# Shaping a minibinder against nucleoid-associated protein TBR22_10830

Target, nucleoid-associated protein TBR22_10830: MTKADQTGIPKAEGRMTKADEVQMNIQKMMQQAQQMQEKMQRQMAETVIEATAGGGLVSVKVNGAKQLLAITLDPEAVNKDDVEMLQDAILAAVQDAQRKADEKMNSTMSGMLGGLKLPGM

Starting minibinder: SEKMEKLITIGAKLLALYYILSSEEGKKKVEKIKKDFEKAVKEGDEEELIKIIKKIIKEIKKLLKEKGLSYDFLKKALKALEKEFKKVENS

Computed backbone of the complex, before any changes:
Amino acid sequence: MTKADQTGIPKAEGRMTKADEVQMNIQKMMQQAQQMQEKMQRQMAETVIEATAGGGLVSVKVNGAKQLLAITLDPEAVNKDDVEMLQDAILAAVQDAQRKADEKMNSTMSGMLGGLKLPGM
Amino acid sequence: SEKMEKLITIGAKLLALYYILSSEEGKKKVEKIKKDFEKAVKEGDEEELIKIIKKIIKEIKKLLKEKGLSYDFLKKALKALEKEFKKVENS
């Protein structure tokens, strides 16, 4: 009789063991992980997130990797007598853009990781 | 056992995350740990499987720290898998 079938292993000739099935399924999952890595890197570069602050006078763009792509200032945001307000608006816009970038990338990757399953498990 | 199947599933997902975070050179280490994981599964060695899962989590955390803000979005996925692991480990 088989030893336990714990990973499920009767050894029929010409049939895969349960351990062989698990190993093959892990290999398929790792192939999917390579595809996920490629997609993730593409989306990190290609996703563009825009955020505003200061009543819309400051706009910031980042990509999915949270690299800063652009800062746009309405001339009305520029007041030499209140540089701190401009600095605060830029910082707020950057932080908001980066948070949104994380949310978008996390949503994409969580869906992909949640879809990884071992058949027969 | 049901606990073992859950550990295998969690460990496989963690291996995938580890692979995703690894450089091409770092994937050599991922392959070594994958083989250790597969051996523990084949042998039904639950204690060794738990040790390997903990090792993978440590490696993922190290990589996330090294990669800075760019990959922070994966921290939620890691946290969810750690939570599942702790539930299964204590079952």

All structures and all effects on binding described here are computed predictions, not measurements.

## Step 1: L74E

Binder L74, in helix 4, has no consistent contact with the target. Glutamate here is predicted to weaken binding greatly, so the starting design remains the current lead.

E74 only grazes target M40. Binder I20 loses target M36 and M40, and binder S22 loses its backbone hydrogen bond to target Q37. A charge beside greasy methionines is probably costly enough to disturb the surrounding interface.

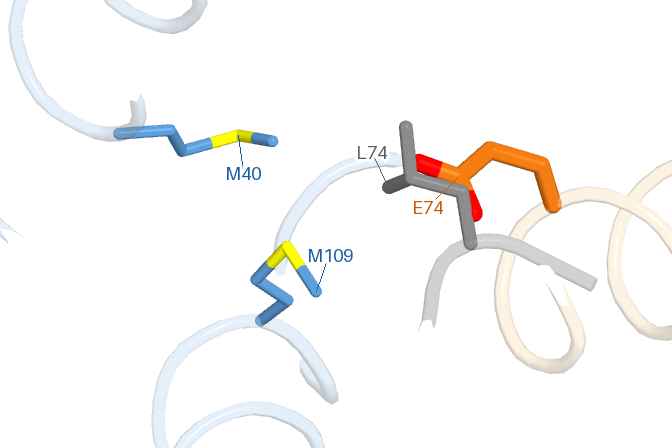
L74E near target M40 and M109, with the old side chain gray, the new one orange and target residues blue. Here and below, any dashes link polar atoms that lie close in one sampled model; only those that persist from model to model count as bonds in the text.

## Step 2: L15M/K27V/E38D

In binder helix 1, L15 brushes target M30. In helix 2, K27 hydrogen-bonds to target Q37 and E38 rests against target Q23. Predicted binding is essentially unchanged, and the swaps are dropped.

M15 meets M30 more fully, V27 replaces the hydrogen bond with packing, and the shorter D38 scarcely reaches Q23. Contacts elsewhere come and go, so gains and losses may cancel.

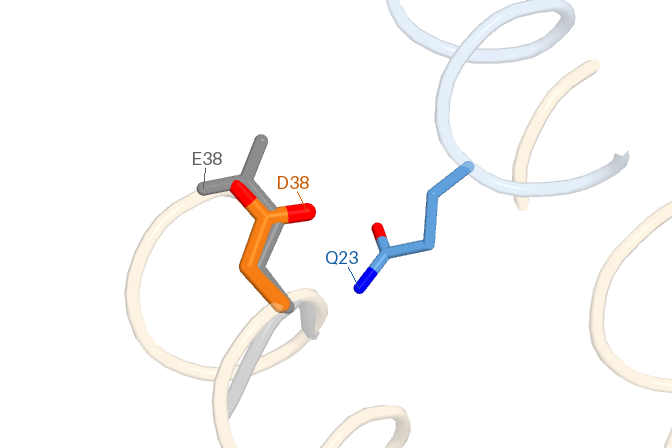
E38D beside target Q23, with the old binder laid onto the new pose.

## Step 3: I8M/A12I/F73R

In binder helix 1, I8 lightly touches target V22, and A12 target I26 and M29. In helix 4, F73 lies against target M40, N106 and M109, with a backbone hydrogen bond to N106. The combination leaves predicted binding about the same and is not kept.

M8 and I12 press closer to the same partners, while R73 exchanges its contacts for target S110. Better packing in helix 1 may offset a loss, or the phenyl ring may contribute little.

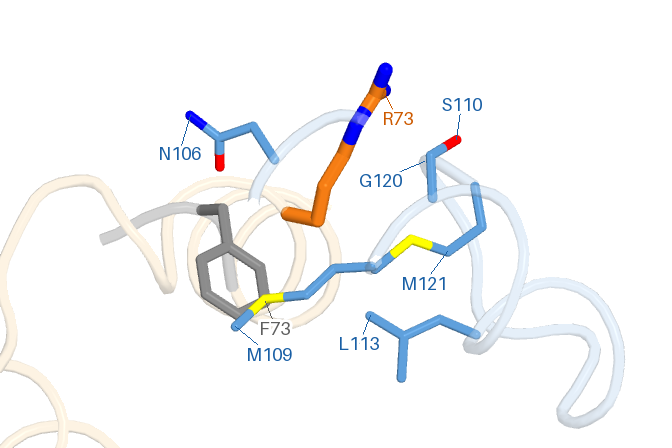
F73R among target N106, M109, S110 and L113, with the old binder superposed.

## Step 4: F73E

Binder F73, which contacts target M40, N106 and M109, now changes alone. No appreciable change in binding is predicted, and the current lead stands.

E73 lies against target S110 and M121. Since a charged residue can stand in for it, the ring appears dispensable despite its contacts.

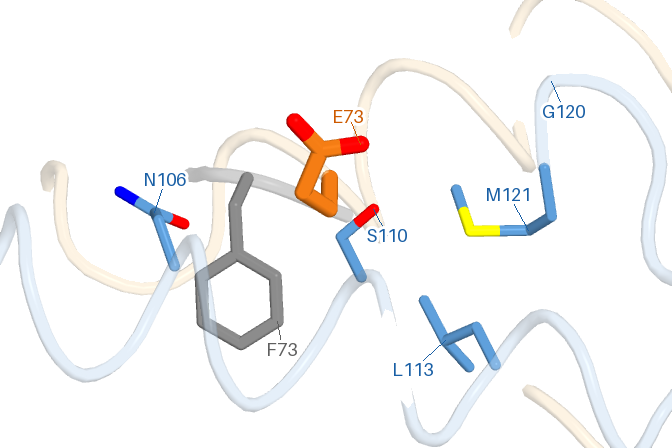
F73E near target N106, S110 and M121, with the old binder superposed.

## Step 5: L69P

L69, in the binder loop before helix 4, makes glancing contact with target D102. Proline is predicted to strengthen binding and enters the current lead.

P69 settles against D102, and neighbouring binder S70 gains a hydrogen bond to the same aspartate. Proline restricts the backbone and may hold the loop in a shape that presents the serine well.

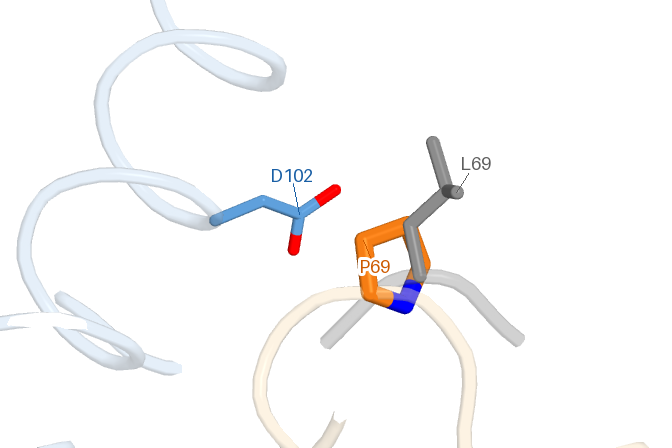
L69P beside target D102, with the old binder superposed.

## Step 6: E43K

Binder E43, in helix 2, has no regular target partner. Reversing its charge leaves predicted binding level, so glutamate stays.

K43 merely skims target Q6, probably too peripheral a contact to matter.

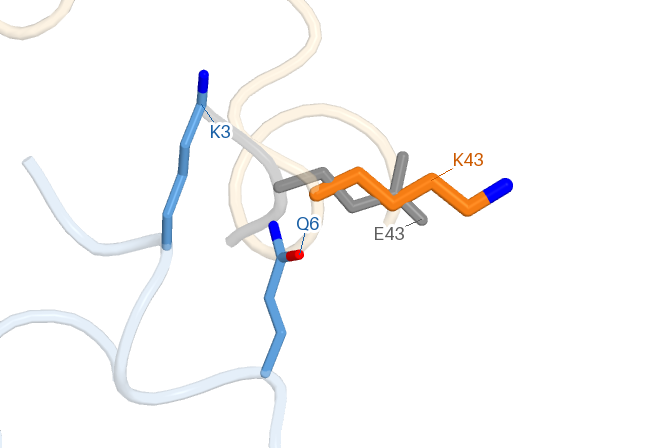
E43K with target K3 and Q6.

## Step 7: P69D

The binder's loop proline rests against target D102. Swapping it for aspartate is predicted to weaken binding, and proline is retained.

The binder shifts on the target, D69 forms a backbone hydrogen bond with target K66, and binder S70 loses its bond to D102. New contacts arise in helices 1 and 2 without making up the difference. A looser loop and repulsion between the aspartates are both plausible causes.

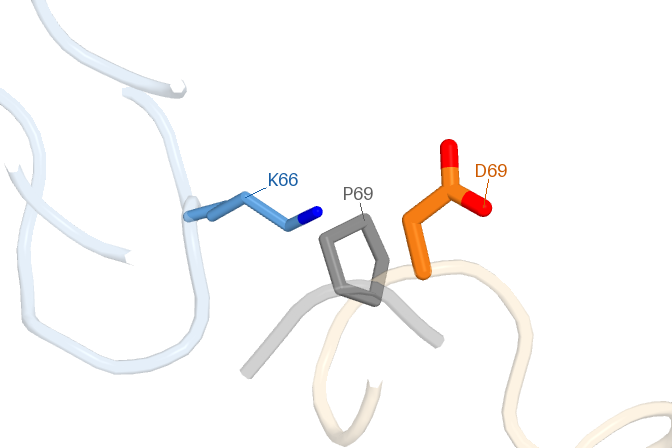
P69D with target K66, with the old binder superposed.

## Step 8: F73G/L74F/S91N

In the current lead, helix 4 residue F73 contacts target M40, M109, S110 and L113 and has a backbone hydrogen bond to target N106. Binder L74 just reaches L113, and loop residue S91 has no stable contact. Together the swaps are predicted to strengthen binding, and all are carried forward.

G73 keeps the backbone bond, while F74 nestles among target M36, M40, M109 and L113. Binder Y71 also gains M109, and N91 remains unengaged. Flexible methionines mould well around aromatic rings, so moving the ring along is the likeliest explanation, although this step isolates no single swap.

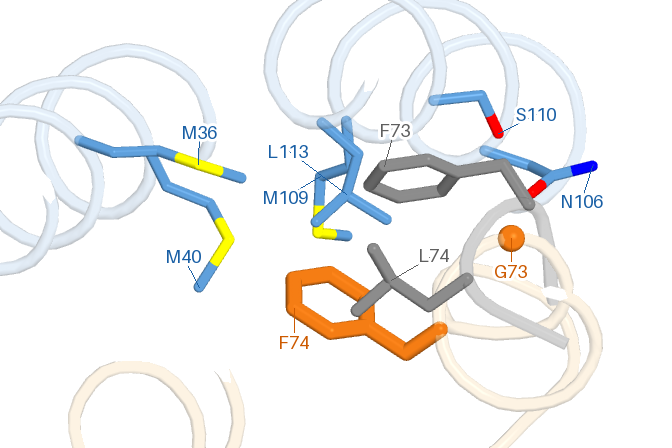
F73G/L74F among target M36, M40, N106, M109 and L113.

## Step 9: E38K/F74Y/A77L

Binder E38, in helix 2, now only grazes target Q23 and I26. In helix 4, F74 sits among target M36, M40, M109 and L113, while A77 lacks a steady partner. This set is predicted to weaken binding and is discarded.

K38 lies against Q23 and I26, with a backbone hydrogen bond to Q23, and L77 reaches L113. Y74 hydrogen-bonds to the backbone of M109 but loses M36. Its hydroxyl may pull the ring from its nonpolar seat, though the other swaps could share the blame.

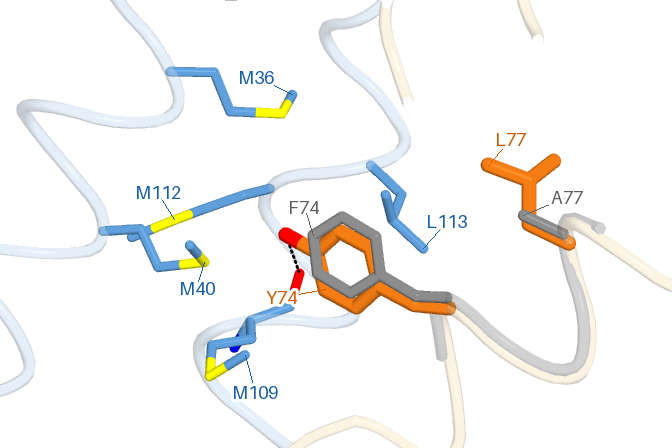
F74Y/A77L among target M36, M40, M109 and L113.

## Step 10: F74R

Binder F74, surrounded by target M36, M40, M109 and L113, becomes arginine. The swap is predicted to weaken binding sharply, and phenylalanine stays.

R74 retains only M109. Binder I20 loses M40, and the hydrogen bond from binder S70 to target D102 disappears. Taken with L74E, this suggests that the patch tolerates neither sign of charge.

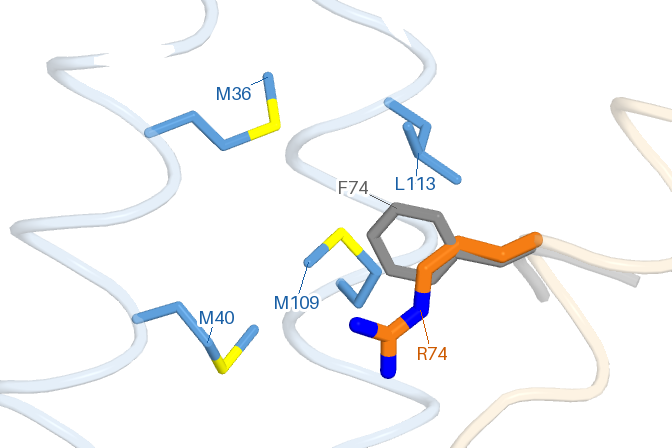
F74R among target M36, M40, M109 and L113.

## Step 11: L17I

In binder helix 1, L17 makes faint contact with target L113. Isoleucine makes little difference to predicted binding and is not adopted.

Its contact is equally faint, so side-chain branching probably matters little here.

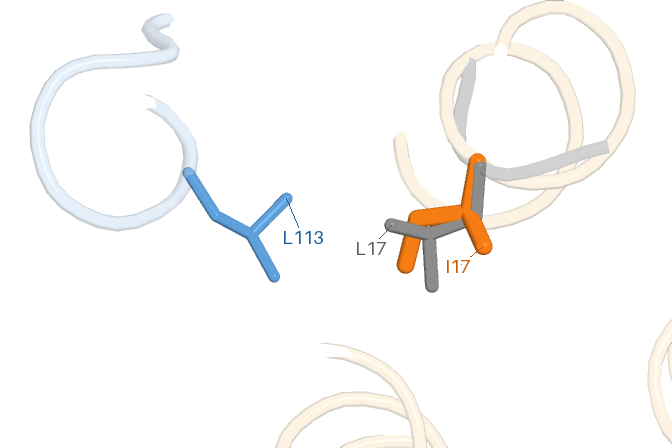
L17I beside target L113.

## Step 12: Y18F

Binder Y18, also in helix 1, has no sustained target contact. Predicted binding holds steady without its hydroxyl, and the current lead is unchanged.

F18 likewise stays clear of the target, which fits the neutral result.

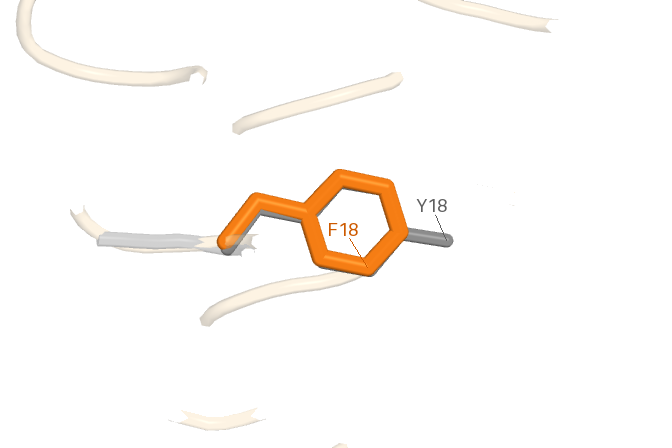
Y18F, with no target residue close enough to be drawn.

## Step 13: K13S

Binder K13, in helix 1, leans on L118 in the target's C-terminal loop. Serine is predicted to strengthen binding and joins the current lead.

S13 only brushes target M29, L118 and P119. However, binder T9 now meets P119, and binder A77 and A80 meet target M121. Removing the long, charged side chain may let the target's tail settle against helices 1 and 4.

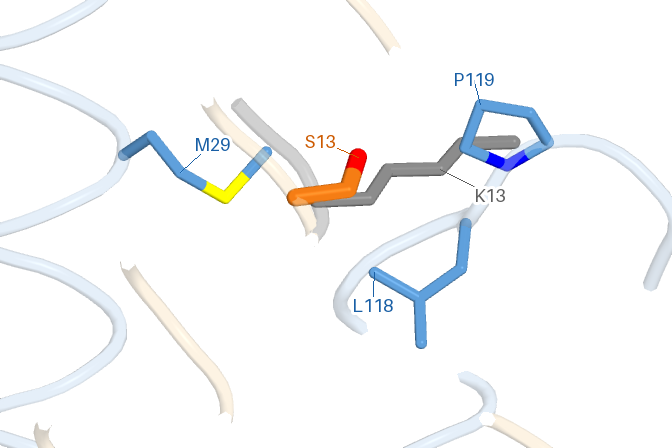
K13S with target M29, L118 and P119.

## Step 14: A16T/I20L/P69E

In binder helix 1, A16 contacts target M29, while I20 contacts target A33, M36 and M40 and has a backbone hydrogen bond to target Q37. Binder loop residue P69 rests on target D102. These swaps are predicted to weaken binding severely, and none is kept.

T16 makes only light contacts. L20 moves onto target M36, Q37 and M109 without the hydrogen bond, and E69 has no steady partner. Binder Y19 and S70 also lose hydrogen bonds, and binder F74 loses M36. Both helix and loop appear disturbed, so the cost cannot be assigned to one swap.

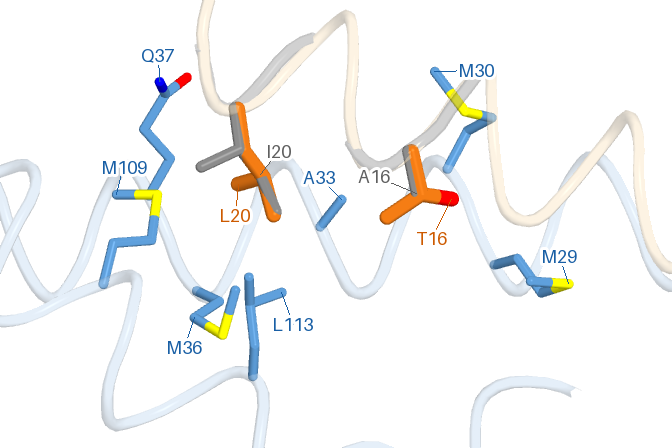
A16T/I20L near target M29, A33, M36 and Q37, with the old binder superposed.

## Step 15: G73L

Binder G73, in helix 4, engages target N106 through a backbone hydrogen bond. Leucine is predicted to weaken binding greatly, so glycine remains.

L73 lies against target S110 and L113 but loses the bond. That loss alone is an incomplete explanation, because arginine and glutamate gave it up without evident cost. With phenylalanine now at binder position 74, a bulky neighbour may keep the helix from seating as well.

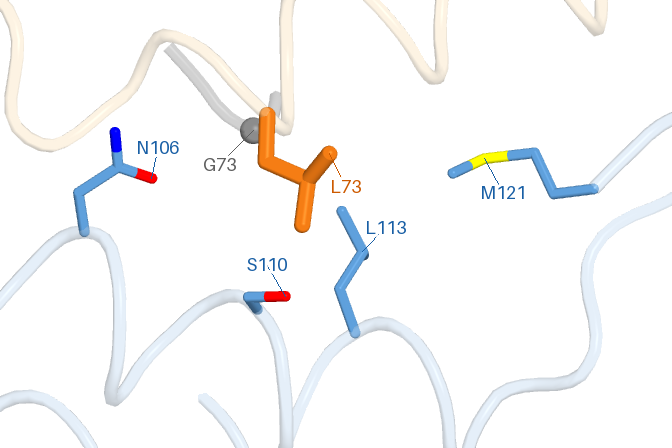
G73L near target N106, S110, L113 and M121.

## Step 16: E84Q

Binder E84, in helix 4, lies along target P119 and G120. Glutamine is predicted to bind about equally well and is not carried forward.

Q84 keeps the same contacts, suggesting that shape matters more than charge here.

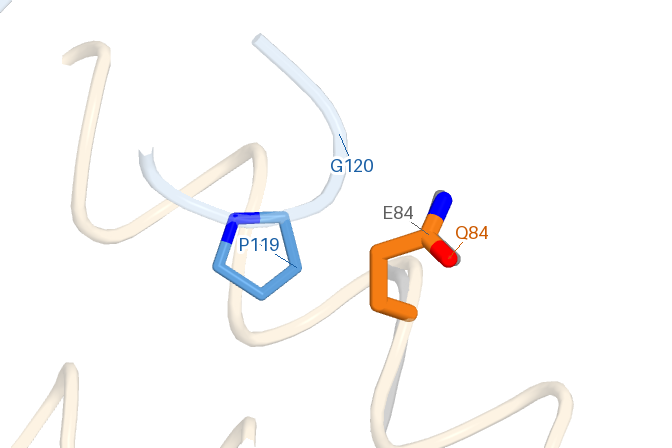
E84Q beside target P119 and G120.

## Step 17: I20M/G73F/F74L

Binder I20, in helix 1, engages target A33, M36, Q37 and M40. In helix 4, G73 bonds to target N106, and F74 contacts target M36, M40, M109 and L113. The swaps, which restore the starting pair at 73 and 74, are predicted to weaken binding by a wide margin and are dropped.

M20 loses A33 and reaches target L116. F73 makes broad contact but misses M36 and M40, while L74 keeps only L113. Binder Y19 loses its backbone bond to Q37. This fits a preference for the ring at 74, although I20M may contribute to the loss.

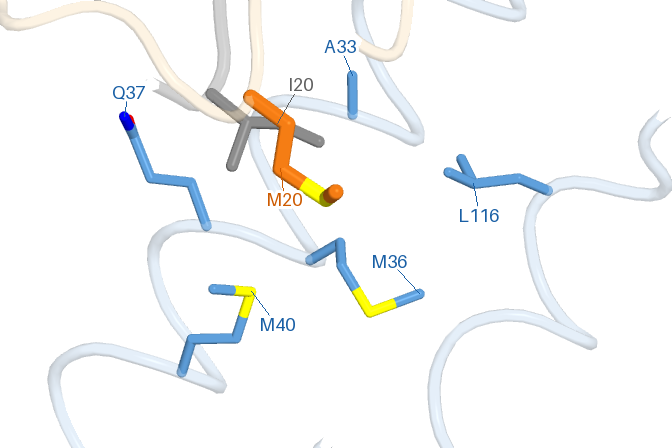
I20M among target A33, M36, Q37, M40 and L116.

## The design carrying K13S/L69P/F73G/L74F/S91N

The best design is the lead from step 13, whose accumulated swaps are predicted to strengthen binding greatly over the start. Its interface is modelled with confidence.

Final sequence: SEKMEKLITIGASLLALYYILSSEEGKKKVEKIKKDFEKAVKEGDEEELIKIIKKIIKEIKKLLKEKGPSYDGFKKALKALEKEFKKVENN

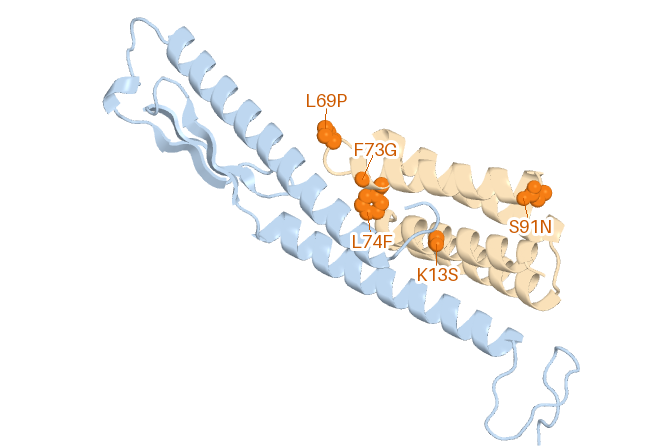
The final complex, with the target pale blue, the binder pale orange and side chains that differ from the start as orange spheres.

## What this target wants from a binder

The predictions favor nonpolar side chains fitted to the target's methionine-rich helices. Binder A16, Y19 and I20 cover the target face from M29 to M40, while phenylalanine at binder position 74, paired with glycine at 73, bridges target M36 and M40 to M109 and L113.

Hydrogen bonds border this core, linking binder Y19, I20, S22 and K27 to target Q37, binder G73 to target N106, and binder S70 to target D102. Proline at binder position 69 appears to support that last bond. A small residue at 13 seems to make room for the target's tail against binder T9, A77 and A80.

On the binder, the predictions disfavor charge at 74, bulk at 73 alongside F74, aspartate at 69, and the tested combinations that replace I20. Conservative swaps at 17, 18 and 84, and charge reversal at 43, make little predicted difference.